# Interface mutations in a minibinder against an Erwiniaceae CdiI domain protein

The binder covered a mostly helical surface of its target, a CdiI immunity protein domain-containing protein from Erwiniaceae. Leucine, isoleucine, valine, tryptophan and phenylalanine side chains formed a hydrophobic patch there, bordered by acidic and basic residues.

Target sequence: MKKYESMRLFFKIFFGQDAEVWGETYQEIIDAYVVFQDGVDEQLIVEVDDFLACYPDNSSAKPALEKFCGGMSYLRPSPVEFLIWLSAYLKQKREAQ

Starting binder, 91 residues: PIKKFAFFSVEGNTLTIPQDENIYNVEEMFSKESLELLKIFFADKYGLNAEDLKVEFKDDADAFKDEKQYRKFAVQVEAIIDVTKEELENQ

Backbone model:
């Protein structure tokens, strides 16, 4: 698999143009992901954490998201803040299992 | 062991895709090329040989109990095919 392919697939499924099928808020969408994927994909957490280590600010993260994930630069409050939240939320859901 | 990925499962060299032939003819939504891309994706994911992987469509009435579940399946399939095709184009 190419670098960050789990992130790329994740964003394409859950944050693409049909994202409303999963939920109306980021939290609702992630909750739907956990149900749909039968838990939390550990590789997704690994990739998000590695991405944040490599691209720790929005000026570097935005171009990298374009390159590896197809342009998730619109994420709120910012791409880096979203990914920090996503990593923490995924870990919380994994441990609640 | 059975490896599961959302609507898909892989056991040995068999990729199983759910269907409900009375409501959603899932098999007809796939071209020959799209099935080969799916096999490439799952073979790479699980360390298998795509040439050895065979596709089976299995009735599963609970998989597509409503339109929303079918939309989720379609979104996943399209995403897998697109990512796999893009991956091959960049090699």
């Amino acid at each position: 698999m190419k670098k960050y392919e789990s992130m790329r697939l994740f964003f394409k499924i859950f944050f693409g143009q049909d994202a409303e099928v999963w939920g109306e808020t980021y939290q609702e969408i992630i909750d739907a992901y956990v149900v749909f994927q039968d838990g939390v994909d550990e590789q997704l957490i690994v990739e998000v954490d590695d991405f944040l280590a490599c691209y720790p600010d929005n000026s570097s993260a935005k171009p990298a998201l374009e390159k590896f994930c197809g342009g998730m630069s619109y994420l709120r409050p910012s791409p880096v803040e979203f990914l920090i939240w996503l990593s923490a939320y995924l870990k919380q859901k994994r441990e609640a299992q | 062991p059975i490896k599961k990925f959302a609507f898909f499962s892989v056991e040995g060299n068999t990729l199983t895709i759910p269907q409900d032939e009375n409501i959603y003819n899932v098999e007809e939504m796939f071209s020959k090329e799209s099935l080969e891309l799916l096999k490439i994706f799952f073979a790479d994911k699980y360390g298998l040989n795509a040439e050895d992987l065979k596709v089976e469509f299995k009735d599963d009435a609970d998989a597509f109990k409503d339109e929303k579940q079918y939309r989720k399946f379609a979104v996943q399939v399209e995403a897998i095919i697109d990512v796999t095709k893009e991956e091959l184009e960049n090699q």

All structures were modeled, so every effect on binding is a prediction rather than a measurement. The starting binder made most of its contacts through its second helix, while a loop near its N terminus lay against target Leu9, Phe36 and Gln37. Each design was made by mutating the best binder so far, called the reference, and was compared with it.

## 1. Alanine 6 to glycine

Mutating alanine 6 to glycine was predicted to strengthen binding greatly. In the binder's loop, Ala6 had rested on target Phe36, whereas glycine only grazed Phe36 and Gln37. Reduced contact does not explain the gain, although a change in loop conformation might. This design became the reference.

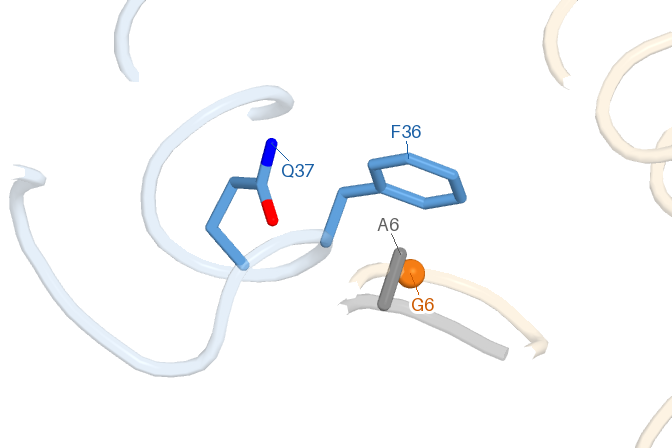
Alanine 6 to glycine beside target Phe36 and Gln37, with the old side chain in gray, the new residue in orange and target residues in blue. In every panel, a dashed line is a polar contact in that particular model; the text counts only contacts that most of the models share.

## 2. Lysine 72 to tryptophan

The design changing lysine 72 to tryptophan scored far below the reference. From the second helix, lysine had contacted target Val21 and Trp22, and tryptophan additionally reached Ala32, Val35 and Phe36. However, binder Arg71 lost its salt bridges to target Asp18 and Glu20, and binder Lys68 left target Val21. The bulky ring may have gained surface at its neighbors' expense.

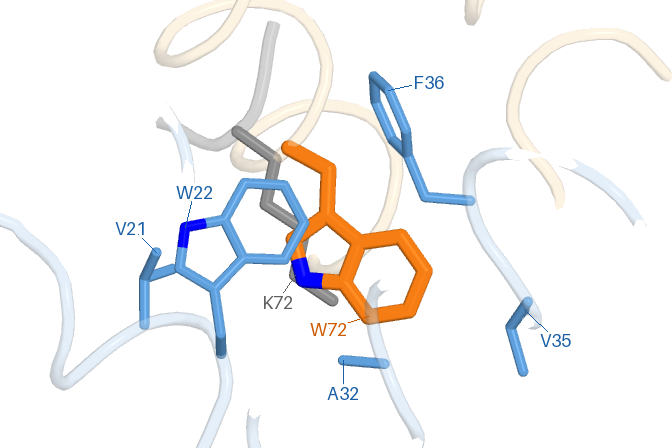
Lysine 72 to tryptophan, with target Val21, Trp22, Ala32, Val35 and Phe36.

## 3. Phenylalanine 7 to tyrosine

Changing phenylalanine 7 to tyrosine was expected to hurt binding. Either ring at this loop position lay against target Phe36, so the contacts gave no explanation. The added hydroxyl may have been costly to desolvate beside a nonpolar partner.

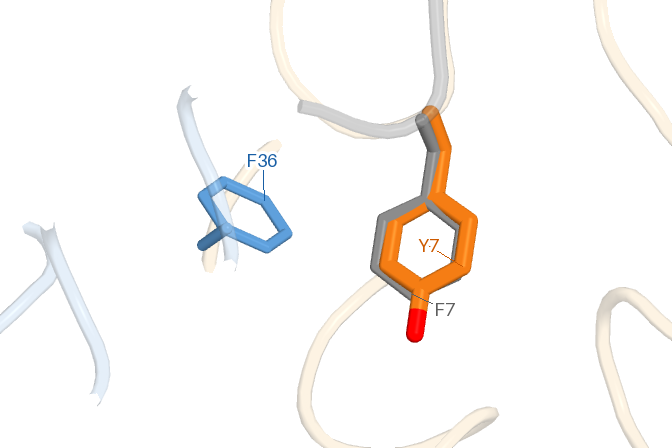
Phenylalanine 7 to tyrosine beside target Phe36.

## 4. Lysine 68 to tryptophan

Mutation of lysine 68 to tryptophan was predicted to weaken binding. Both side chains reached from the second helix to target Val21. The indole found no additional partner, so the binder apparently gave up a well-solvated charge for little return.

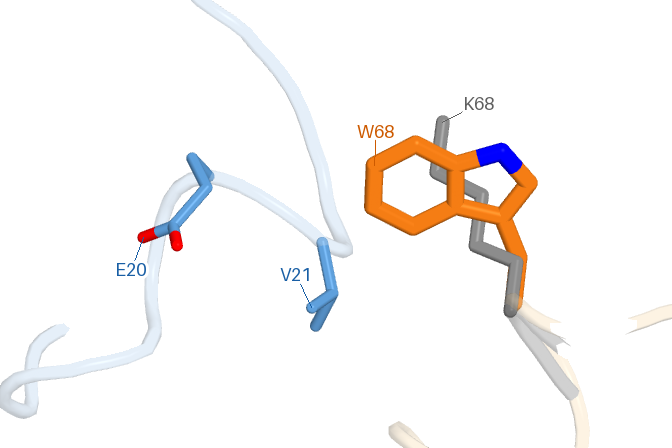
Lysine 68 to tryptophan near target Glu20 and Val21.

## 5. Lysine 72 to tyrosine

Changing lysine 72 to tyrosine was predicted to destabilize the complex severely. Tyrosine kept target Trp22 but exchanged Val21 for Phe36. Binder Lys68, Arg71 and Val75 also lost contact with target Val21, Glu20 and Asp18, respectively. As with tryptophan, an aromatic ring here seemed to unsettle the surrounding interface.

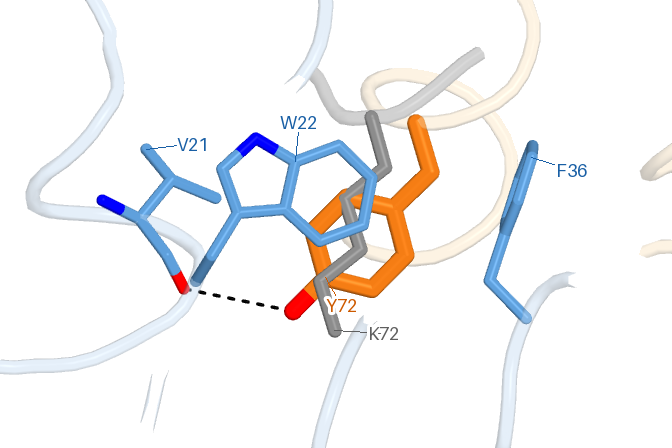
Lysine 72 to tyrosine, with target Val21, Trp22 and Phe36.

## 6. Aspartate 44 to serine and lysine 72 to histidine

Together, aspartate 44 to serine and lysine 72 to histidine scored far below the reference. In the first helix, serine removed a negative charge near target Glu5 and only brushed Met1. Histidine retained target Val21 and Trp22 and hydrogen-bonded to the Val21 backbone, but binder Lys68 lost Val21 and binder Arg71 lost target Asp18. This resembled the earlier disruptions at position 72, although neither mutation was tested alone.

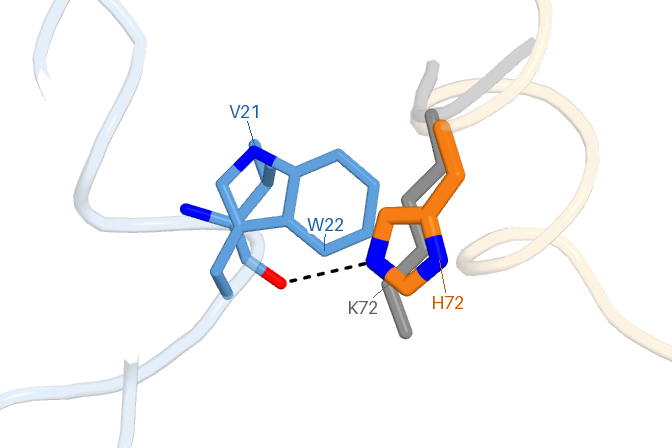
Lysine 72 to histidine beside target Val21 and Trp22.

## 7. Aspartate 82 to tryptophan and glutamate 87 to aspartate

Combining aspartate 82 to tryptophan with glutamate 87 to aspartate was predicted to weaken binding. Late in the second helix, Trp82 lay against target Lys12 as aspartate had, but without a complementary charge, and binder Val83 lost contact with that lysine. Binder Asp87 traded contact with target Lys2 for a salt bridge to Arg8, while approaching the like-charged Glu5. Either mutation could have been responsible.

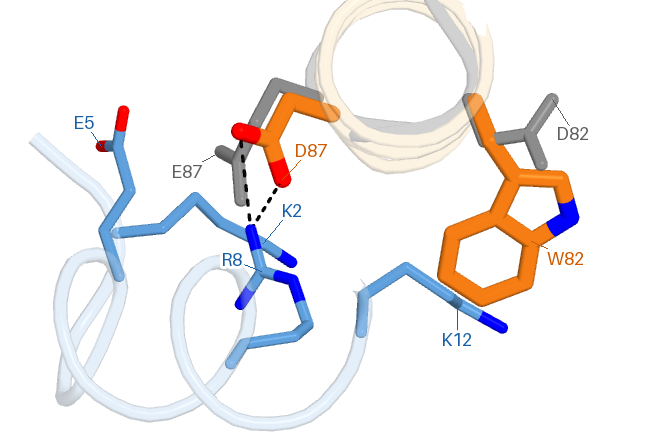
Aspartate 82 to tryptophan and glutamate 87 to aspartate, with target Lys2, Glu5, Arg8 and Lys12.

## 8. Phenylalanine 7 to tyrosine and alanine 79 to glycine

Pairing phenylalanine 7 to tyrosine with alanine 79 to glycine was expected to hurt. Tyrosine stayed on target Phe36, while glycine largely gave up alanine's packing against target Lys12 and Ile13. Glycine also tends to destabilize helices, but the tyrosine was unfavorable by itself, so any cost at position 79 remained uncertain.

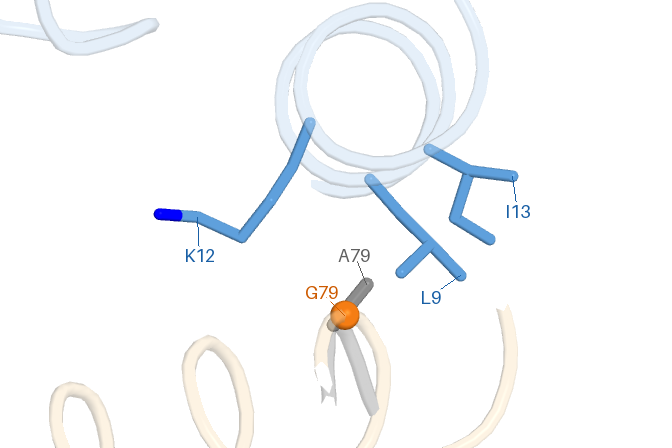
Alanine 79 to glycine, with target Leu9, Lys12 and Ile13.

## 9. Aspartate 44 to glutamate and glutamate 86 to aspartate

The design carrying aspartate 44 to glutamate and glutamate 86 to aspartate scored about level with the reference, which was retained. Binder residue 44 stayed near the like charge of target Glu5, and binder residue 86 kept its salt bridge to target Arg8. With both charges preserved, side-chain length appeared to matter little.

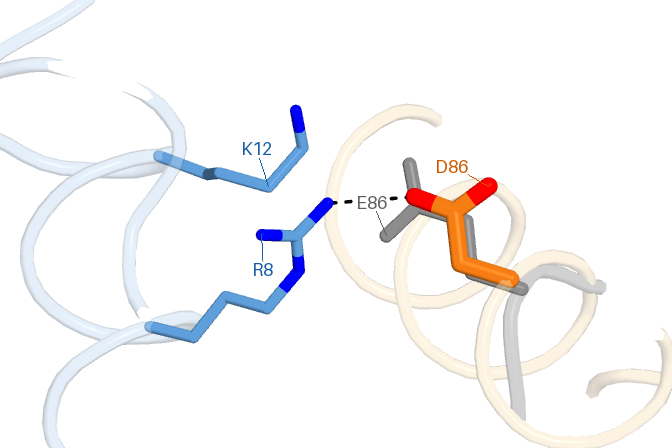
Glutamate 86 to aspartate near target Arg8 and Lys12.

## 10. Phenylalanine 5 to proline and isoleucine 80 to leucine

Mutating phenylalanine 5 to proline and isoleucine 80 to leucine left predicted binding essentially unchanged. Proline lost the loop's contacts with target Leu9 and Gln37, while leucine in the second helix settled against Leu9, which isoleucine had scarcely reached. The changes may have offset each other, and neither was carried forward.

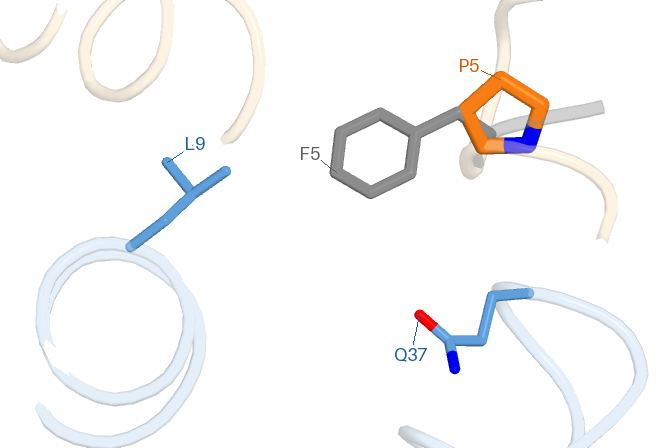
Phenylalanine 5 to proline, with target Leu9 and Gln37.

## 11. Aspartate 44 to lysine and arginine 71 to tyrosine

Aspartate 44 to lysine, together with arginine 71 to tyrosine, was predicted to destabilize the complex. Lysine turned a repulsion with target Glu5 into a salt bridge. Tyrosine kept target Val21 but lost arginine's bridges to Asp18 and Glu20, and binder Val75 also left Asp18. Losses at this acidic patch plausibly outweighed the new ion pair, though the mutations were not separated.

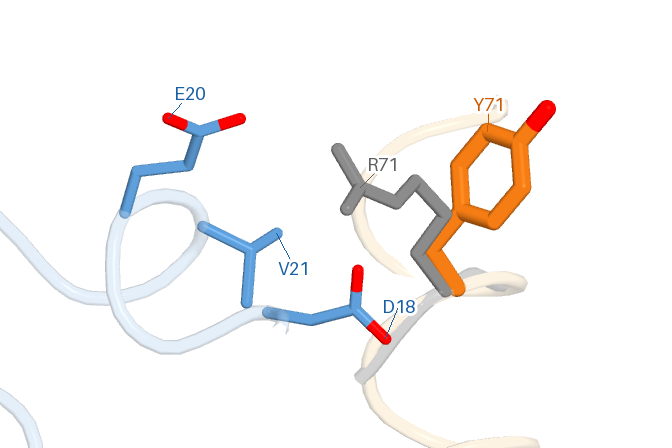
Arginine 71 to tyrosine, with target Asp18, Glu20 and Val21.

## 12. Glycine 6 to lysine

Changing glycine 6 to lysine was predicted to strengthen binding. Lysine restored packing against target Phe36, and binder Lys3 and Lys45 formed salt bridges with target Asp41 and Glu5, respectively. Binder Phe5 meanwhile left target Leu9 and Gln37. Since both glycine and lysine improved on alanine, loop placement may have mattered more than side-chain size. This design became the reference.

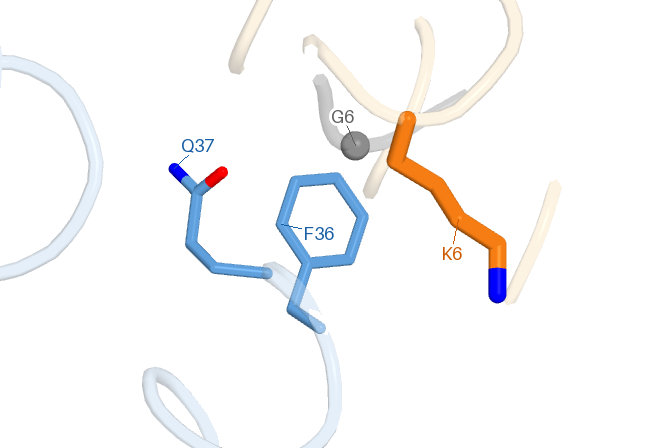
Glycine 6 to lysine beside target Phe36 and Gln37.

## 13. Lysine 6 to leucine and glutamate 87 to glutamine

With lysine 6 to leucine and glutamate 87 to glutamine, the design scored below the reference. Leucine contacted target Phe14, Tyr33, Phe36 and Gln37, and glutamine replaced a repulsion with target Glu5 by a hydrogen bond. However, binder Lys3 lost its bridge to target Asp41, and binder Lys45 switched from target Glu5 to Asp41. That rearrangement may have outweighed the added packing, but it could not be assigned to either mutation.

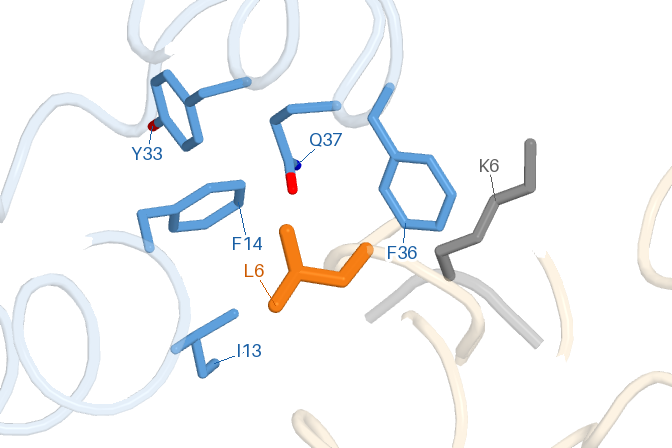
Lysine 6 to leucine, with target Ile13, Phe14, Tyr33, Phe36 and Gln37.

## 14. Lysine 72 to arginine

Mutating lysine 72 to arginine was expected neither to help nor to hurt, and lysine was kept. Arginine held target Val21 and Trp22 and added a hydrogen bond to the Val21 backbone. It lost target Phe36, and binder Lys68 lost target Val21. Its tolerance, unlike that of the aromatic residues, suggested a preference for a long, flexible cation.

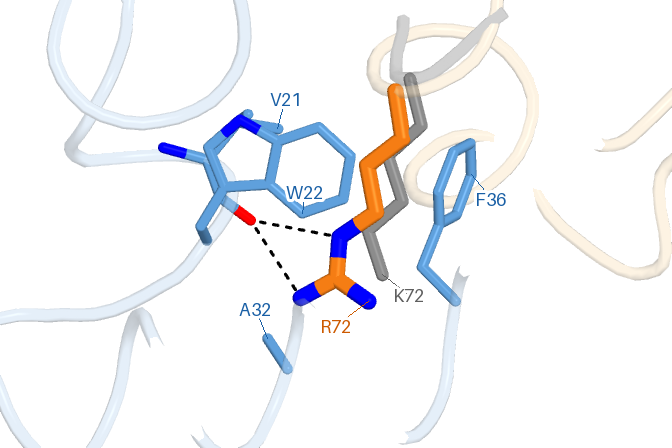
Lysine 72 to arginine, with target Val21, Trp22, Ala32 and Phe36.

## 15. Lysine 72 to valine and glutamine 76 to tyrosine

The combination of lysine 72 to valine and glutamine 76 to tyrosine was predicted to weaken binding sharply. Valine reached target Trp22 but no longer Val21 or Phe36. One helical turn along, tyrosine kept target Ile13, exchanged Phe36 for Trp22 and hydrogen-bonded to Gln37. Binder Phe7 also left Phe36, and the salt bridges from binder Lys3 and Lys45 disappeared. Jointly, the mutations seemed to loosen the packing around target Phe36.

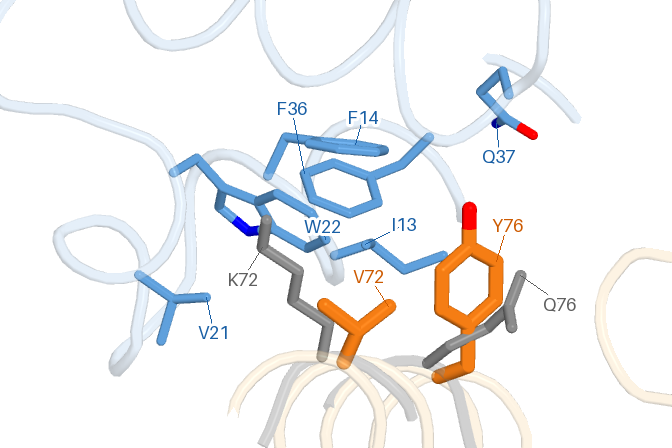
Lysine 72 to valine and glutamine 76 to tyrosine, with target Ile13, Val21, Trp22, Phe36 and Gln37.

## 16. Valine 75 to alanine and glutamate 87 to aspartate

The design combining valine 75 to alanine and glutamate 87 to aspartate scored above the reference and replaced it. In the second helix, valine had contacted target Ile13 and Asp18, whereas alanine only skimmed Ile13 and Trp22. Binder Asp87 added a salt bridge to target Arg8 while staying against Lys2 and near Glu5, and binder Val83 gained a backbone hydrogen bond to Arg8. Binder Glu78 no longer sat near the like-charged target Asp18, although binder Arg71 lost target Glu20. Asp87 had also appeared in the unfavorable design 7, so neither mutation could be credited alone.

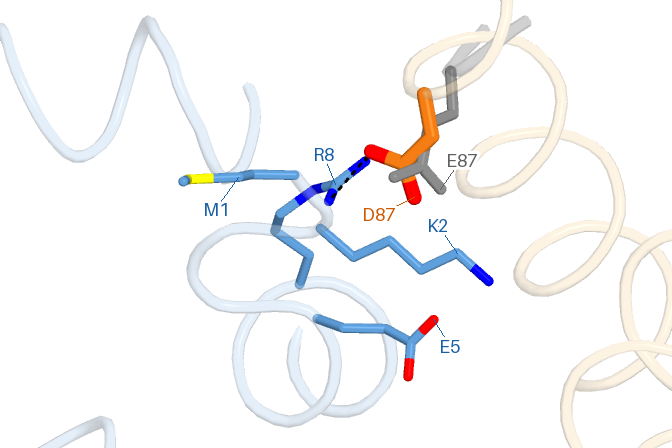
Glutamate 87 to aspartate, with target Met1, Lys2, Glu5 and Arg8.

## The best design and the target's preferences

Design 16 was the best overall and scored far above the start, with a confidently predicted interface. Its net mutations were alanine 6 to lysine, valine 75 to alanine and glutamate 87 to aspartate.

Final binder: PIKKFKFFSVEGNTLTIPQDENIYNVEEMFSKESLELLKIFFADKYGLNAEDLKVEFKDDADAFKDEKQYRKFAAQVEAIIDVTKEDLENQ

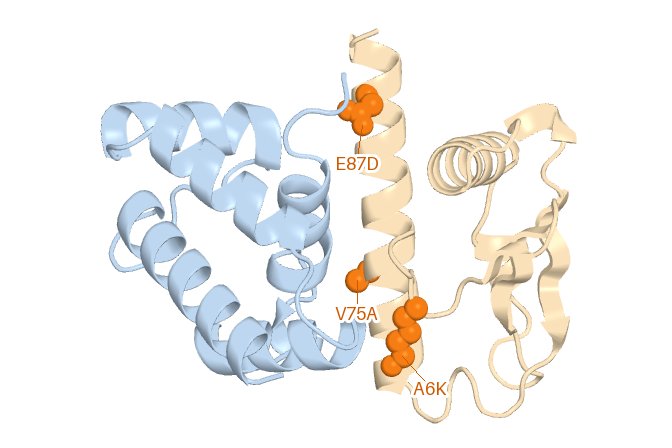
The final complex, with the target in pale blue, the binder in pale orange and side chains that differ from the start as orange spheres.

On the hydrophobic patch, the predictions favored binder Phe7 and Lys6 against target Phe36, and lysine or arginine at binder position 72 across target Val21 and Trp22. The best design also retained binder Gln76 and Ala79 on target Ile13, and binder Phe41 and Val83 on target Leu9, though none of these four was tested alone.

Around that patch, the favored designs offered complementary charges: binder Arg71 for target Asp18, binder Lys3 and Lys45 for target Asp41 and Glu5, and acids at binder positions 86 and 87 for target Arg8. The predictions argued against aromatic residues at binder position 72, tryptophan at 68 and tyrosine at 7, and against extra hydrophobic contact gained at the cost of existing salt bridges.